Substitutions in a nanobody against a Novosphingobium ATPase

The target is an ATPase from Novosphingobium: MPVIVTHGLKGGAGTTFIAAHIAMALSEAGADVTVLTTTQRDTMPLHFGLQPAMSLPSLFAPAEDAVLAAGIDLRSLTTAPEDNDFVPALRDLGFLETGQDKVMVIDVPASEFAFARRVVPHASANVCVINAAPDTLALMPQVLDEASPENIASTSFVINALDETRRLSRHSSAFIRELVGARLLGRVRLDESVPEAIAMLQPLGKYAPSSAALADVKMIGAALVPALETPGRPWVARGSNPAASSHSSSSPSRAA

The starting nanobody, numbered sequentially rather than by an antibody scheme: QVQLQESGGGLVQPGGSLRLSCAASGSISSAYQIGWYRQAPGKQREQVATIIFLGRLIYADSVKGRFTISRDNAKNTVYLQMNSLKPEDTAVYYCNAIEIDRFGEVTLSWGQGTQVTVSS

The two are predicted to dock like this:
Amino acid sequence: MPVIVTHGLKGGAGTTFIAAHIAMALSEAGADVTVLTTTQRDTMPLHFGLQPAMSLPSLFAPAEDAVLAAGIDLRSLTTAPEDNDFVPALRDLGFLETGQDKVMVIDVPASEFAFARRVVPHASANVCVINAAPDTLALMPQVLDEASPENIASTSFVINALDETRRLSRHSSAFIRELVGARLLGRVRLDESVPEAIAMLQPLGKYAPSSAALADVKMIGAALVPALETPGRPWVARGSNPAASSHSSSSPSRAA
Amino acid sequence: QVQLQESGGGLVQPGGSLRLSCAASGSISSAYQIGWYRQAPGKQREQVATIIFLGRLIYADSVKGRFTISRDNAKNTVYLQMNSLKPEDTAVYYCNAIEIDRFGEVTLSWGQGTQVTVSS
């Protein structure tokens, strides 16, 4: 069963938004999706148009306690297992078994970097959500340096809320593309519909079906569908051009 | 992230009125949603009255016509006027604010709560 991890280099990049839309895209592709949040202040329900007062059940709570949004099972990690206990627990719950249609999307905030490092080796795909800000760019060499304690191997990247109307943003995205190459899954354009949908208590797809950001996150989610079929291997995007295909022994990748 | 502090709760007879206040430590004019939730013992926290994007007001069906939400941006304060109170309105009342940035990052702020008791 594939596990997809979303995380950020620093707070405020919109990791929860990307995780929610990856989950929706995988569910639309026919997967049985569970979303797991690791934060005390659970904002995941808002991305599905749910009230902020909604409490998510524990990952270990029975199915009758489930909170479903668009057929997606929303869970919270109310107690993190010590060290690597979380991975055996996932296995006991059947999330790591092959031949099941279940997918878990784990939304890990930047403050929980140690947890991300423990889970990523077991993920079918690892997605780092970044913005094109100068402080983010300054951190990226450390993340990509294999000797760095901040390195998370086999990471793919998403640039969120990119304002392509600004020269600095275009230069930053070009630099990121050059730096990470085929690891860049795509970008999500800056779109005021994103905060507006949340504020209206509606899913983005309902509030603004023609949203540029919606189209972009759908393409990113679609690019992760091959990870459902090749569990246990790092996912790497195959080039930057959808028409270019490469056959690789690494995780399946889908060019945007 | 705004800090929120509720006040104005207390004990009141059925049919009585209370006015709750929620003071914010920062500007509430940019909050995408601000409002009132309540939690009775043994129950989940539920929406009571909120001001959402574009100034739209949402009320729980159980309080429509009895409760009125308003805000004073100059004072960074949100009010809940509660009239015709019923024993069923007994709960801890919480103020909530939602701030959302262009990345879709959500910041939720909750107050500590103020007790409202409607004794029969």

All structures and binding outcomes here are computed predictions, not measurements.

Problem 1. What does I52->L/V106->L/L108->V, in the binder's CDR2 and CDR3, do to the starting design?

Solution. Predicted affinity is far lower. Originally, binder I52 meets target M200, while binder V106 and L108 lie against target T43 and L46. The candidate cannot be placed reliably on the target. All three residues stay hydrophobic, so shape may be the difficulty.

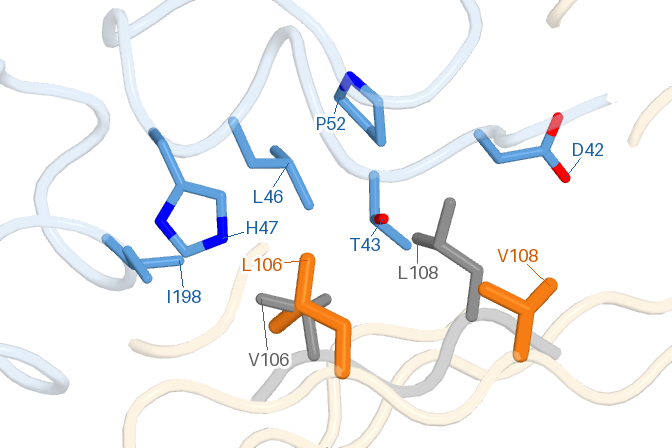
V106->L/L108->V near target T43 and L46, with old side chains gray, new ones orange and target residues blue. The close-ups each come from a single predicted structure, whose polar contacts are dashed; the description keeps to bonds found in a majority of the models.

Problem 2. How does the starting design respond to F53->A/I100->F?

Solution. This is expected to be a much weaker binder, and its placement is uncertain. Binder F53 and I100 originally cover the target helix spanning P195 to M200. Losing one ring may remove packing, and adding another may crowd the helix.

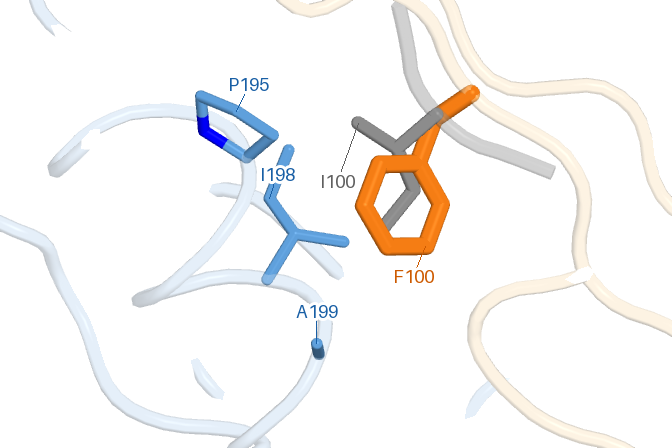
I100->F beside target P195, I198 and A199.

Problem 3. What follows from Y32->W/F103->L, in CDR1 and CDR3?

Solution. The pair is predicted to be tolerated, without gain, and is not kept. Binder W32 adds contact with target E196. Binder L103 loses target N131 but retains the hydrogen bond to target N160, which uses the binder's backbone and needs no ring.

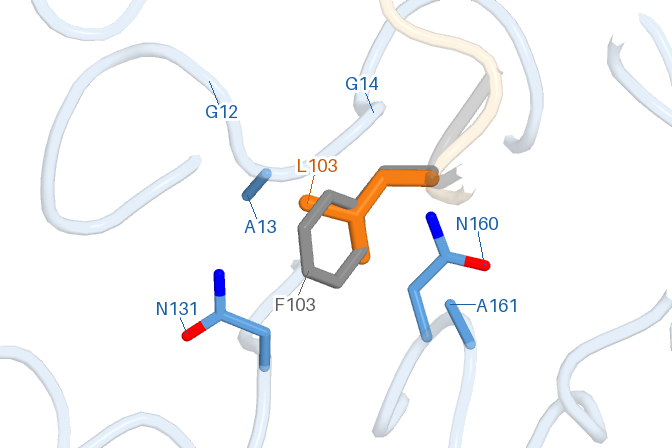
F103->L among target A13, N131, N160 and A161.

Problem 4. How does Y32->W/G104->S/V106->F fare?

Solution. It is predicted to be severely damaging, and no dependable complex emerges. Since W32 is tolerated in candidate 3, suspicion falls on CDR3. Binder G104 grazes target F17, H47, V194 and I198, and extra bulk there or at 106 may not fit.

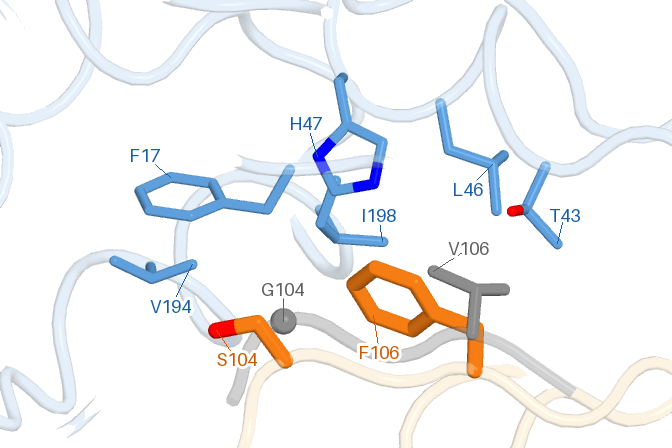
G104->S/V106->F near target F17, T43, H47 and I198.

Problem 5. What is the effect of A31->F/L54->N, in CDR1 and CDR2?

Solution. Predicted affinity is far higher, making this the best design so far. Neither position touches the target consistently before or after, so the contacts do not explain the gain.

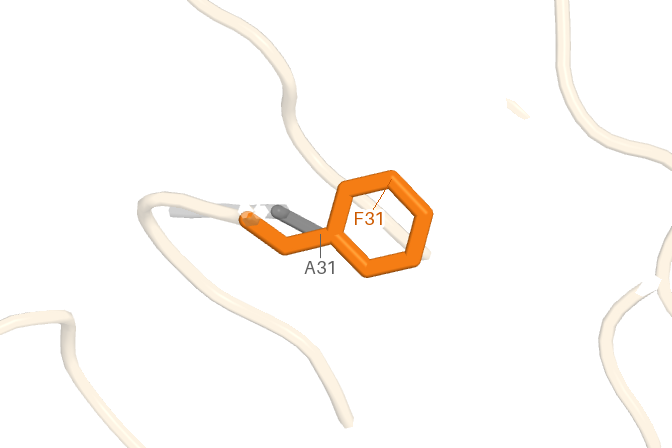
A31->F, with no target residue close enough to draw.

Problem 6. With F31 and N54 in place, what does I52->F/I100->V/E105->D do?

Solution. It is predicted to strengthen binding, and all three substitutions carry forward. Binder F52 reaches target A199 as well as M200, and the smaller V100 still meets target P195, I198 and A199. The shorter D105 stays against target G12 but loses hydrogen bonds to the target backbone at G14 and T15. Binder F31 now settles against target E192, P195 and E196 as binder Y32 withdraws. Better aromatic coverage of this helix may outweigh the lost bonds.

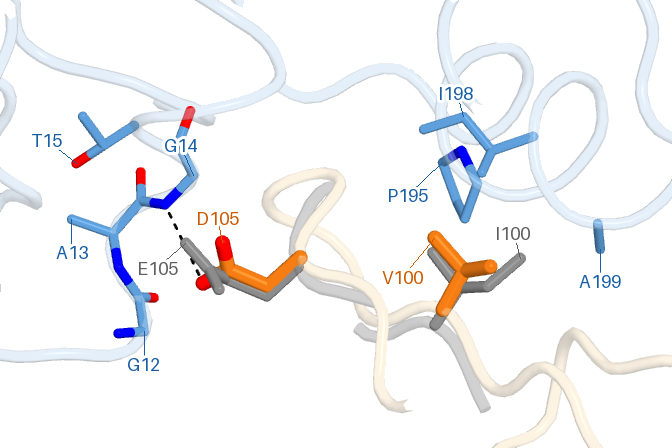
I100->V/E105->D with target G12 to T15, P195, I198 and A199.

Problem 7. How does Q33->R/F52->W/D101->T compare with the best design so far?

Solution. A much weaker binder is expected. Binder R33 lacks glutamine's hydrogen bond to the backbone of target A199, and W52 also loses that residue. Binder F31 leaves the helix, while T101 only brushes target P195. The larger side chains may disturb the fit.

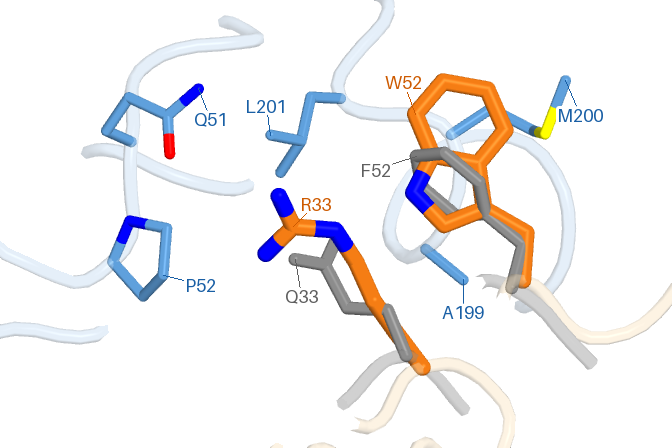
Q33->R/F52->W beside target A199, M200 and L201.

Problem 8. What happens with F31->M/F52->R?

Solution. Predicted affinity is lower. Binder M31 gives up the ring's contacts with target E192, P195 and E196. Binder R52 hydrogen-bonds to the backbone of target M200, but binder Q33 loses its bond to target A199. Flexible chains seem to cover this helix less well than rings.

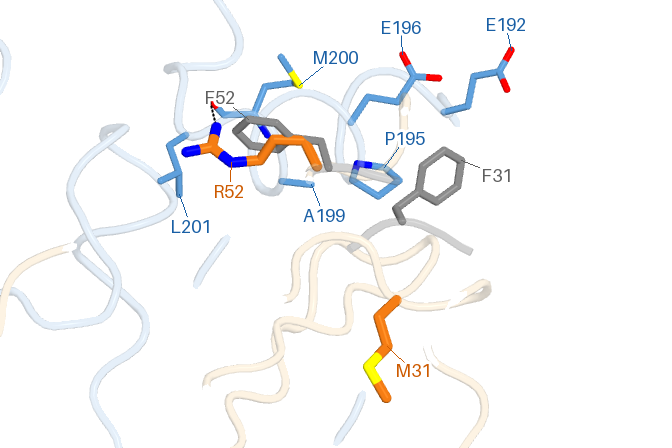
F31->M/F52->R along target E192, P195, E196 and M200.

Problem 9. What does Y32->R/D101->Y/V106->E do?

Solution. It is predicted to weaken binding. The nanobody sits differently, with neither R32 nor Y101 in lasting contact. Binder E106 hydrogen-bonds to target T43, where valine offers nonpolar contact. A charge may suit this spot poorly, though the rearrangement obscures the cause.

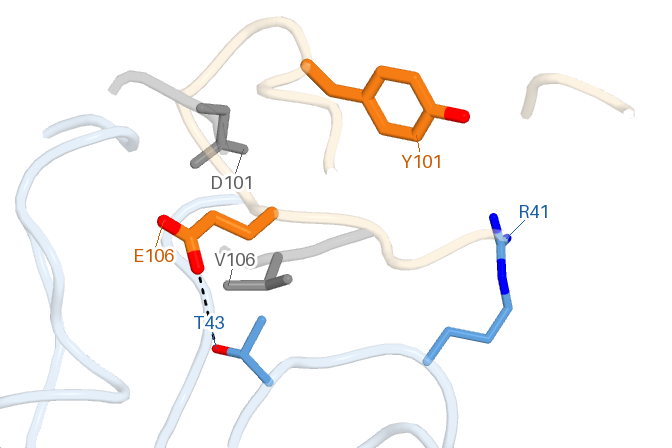
D101->Y/V106->E near target R41 and T43, with the old binder laid onto the new pose.

Problem 10. How does F53->S/D105->P turn out?

Solution. The pair is predicted to be damaging. The binding mode changes: binder S53 loses target E196, A199 and M200, and P105 meets target P109 instead of G12. Proline's restricted backbone may reshape CDR3, but its effect is not isolated.

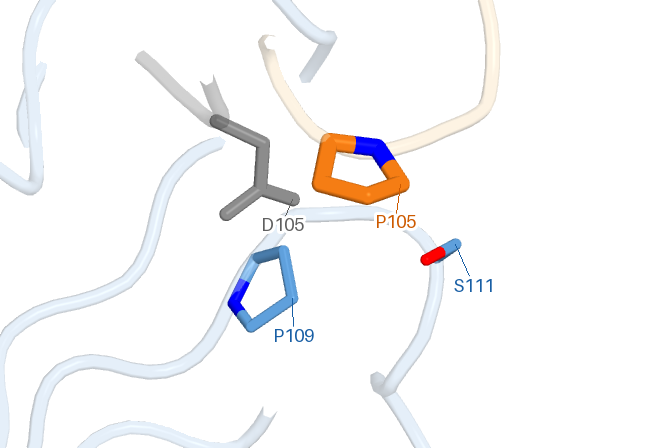
D105->P near target P109 and S111, with the old binder laid onto the new pose.

Problem 11. What comes of F103->Q/V106->T/L108->G, all in CDR3?

Solution. Predicted affinity is much lower. Binder Q103 keeps the backbone bond to target N160 but loses target A13 and N131. Binder T106 still meets target T43, while G108 loses leucine's light contacts. The nanobody shifts and its F31 disengages, plausibly because CDR3 has shed too much hydrophobic surface.

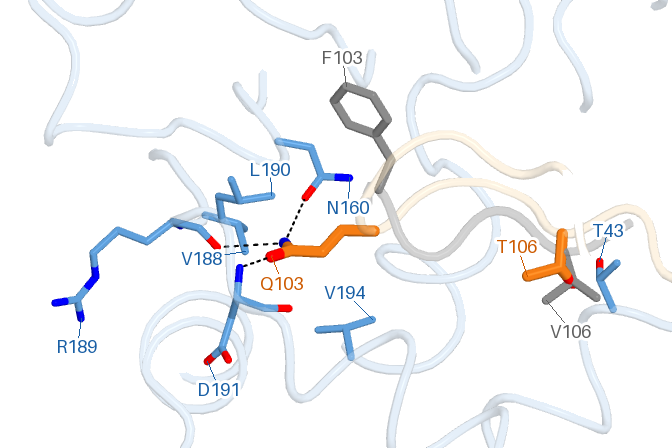
F103->Q/V106->T near target T43, N160 and L190.

Problem 12. Does F103->Y/T107->D alter the prediction?

Solution. Predicted affinity is about the same, and neither substitution is kept. Binder Y103 reproduces phenylalanine's contacts with target A13, N131, N160 and A161, suggesting room for a hydroxyl. Binder position 107 has no regular partner either way.

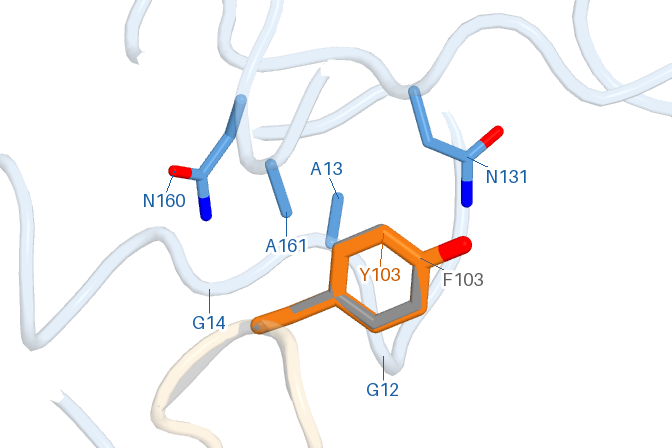
F103->Y among target A13, N131, N160 and A161.

Problem 13. What about F31->Y/F53->M?

Solution. These are predicted to be tolerated, leaving the best design so far unchanged. Binder Y31 preserves the ring's contacts and adds a hydrogen bond to target E192. Binder M53 loses the helix, and Q33 its bond to target A199, while F52 gains target L201 and N54 gains target M200. Gains and losses may cancel.

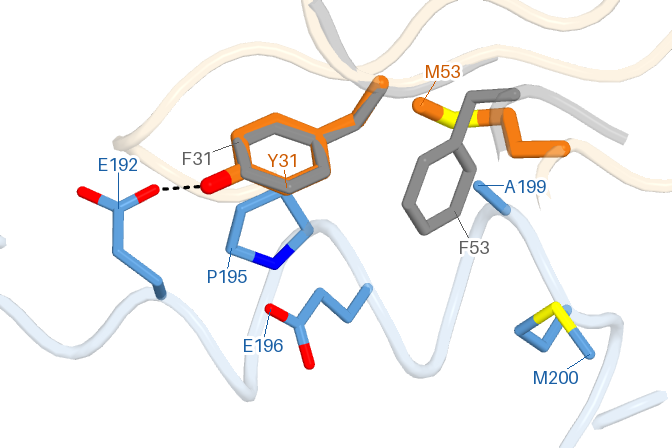
F31->Y/F53->M along target E192, P195, E196 and M200.

Problem 14. How does R56->I/D105->S/L108->V compare?

Solution. Similar binding is expected, and the candidate is set aside. Binder I56 loosens contact with target M200, while S105 hydrogen-bonds to the target backbone at G12 and G14, so a negative charge seems unnecessary there. Binder V108, like leucine, only skims the target.

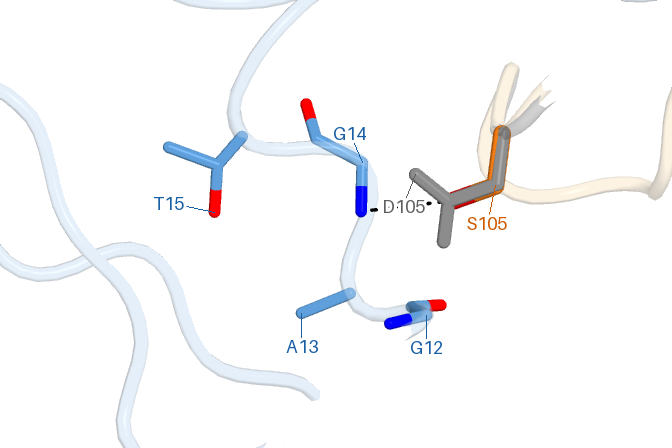
D105->S beside target G12, A13, G14 and T15.

Problem 15. What results from Q33->N/F103->Y?

Solution. The pair is predicted to be advantageous and is kept. The shorter binder N33 retains the hydrogen bond to the backbone of target A199 and releases target L201, which binder F52 picks up. Binder N54 gains target M200, and L108 gains target T43. Binder Y103 keeps the same partners and brings no gain alongside D107 in candidate 12, so N33 is the likelier cause, although it is never tested alone.

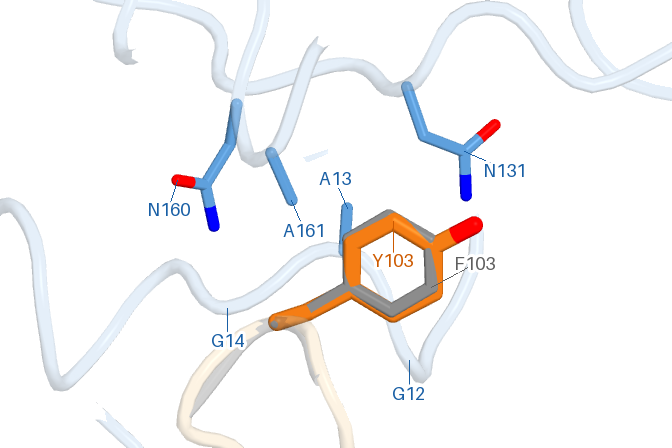
F103->Y beside target A13, N131, N160 and A161.

Candidate 15 is the best overall, with far higher predicted affinity than the start and a confidently modelled interface. It carries A31->F/Q33->N/I52->F/L54->N/I100->V/F103->Y/E105->D.

Its sequence is: QVQLQESGGGLVQPGGSLRLSCAASGSISSFYNIGWYRQAPGKQREQVATIFFNGRLIYADSVKGRFTISRDNAKNTVYLQMNSLKPEDTAVYYCNAIEVDRYGDVTLSWGQGTQVTVSS

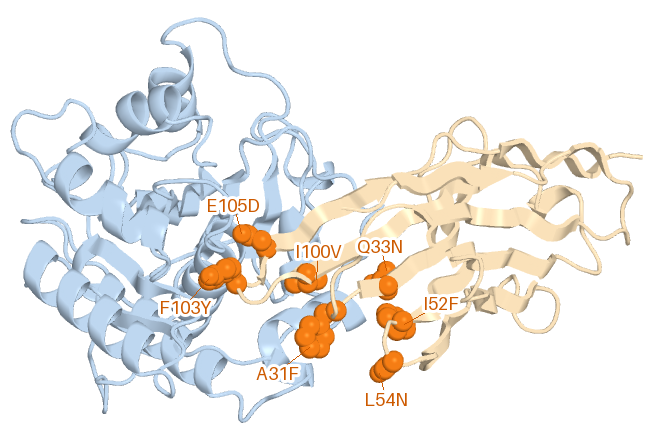
The final complex, with the target pale blue, the binder pale orange and side chains that differ from the start as orange spheres.

Along the target helix from E192 to M200, the predictions favor a binder with F or Y at 31, F at 52, a compact hydrophobic residue at 100, and an amide at 33 to bond with the target backbone. Binder F53 and N54 also meet this helix, though the ring at 53 can be replaced in at least one combination.

At the target loops around G12 and N160, they favor a ring or leucine at binder 103, with its backbone hydrogen bond, and a short polar residue such as D or S at 105. Modest aliphatic side chains at binder 106 and 108 suit target T43 and L46, while framework Y37 and W110, never varied, cover target P52 and A53.

Candidates predicted to bind less well carry arginine at 32, 33 or 52, tryptophan at 52, added bulk at 100, 104 or 106, proline at 105, or polar replacements at 103 and 106. These are best avoided, though each warning rests on substitutions made in combination.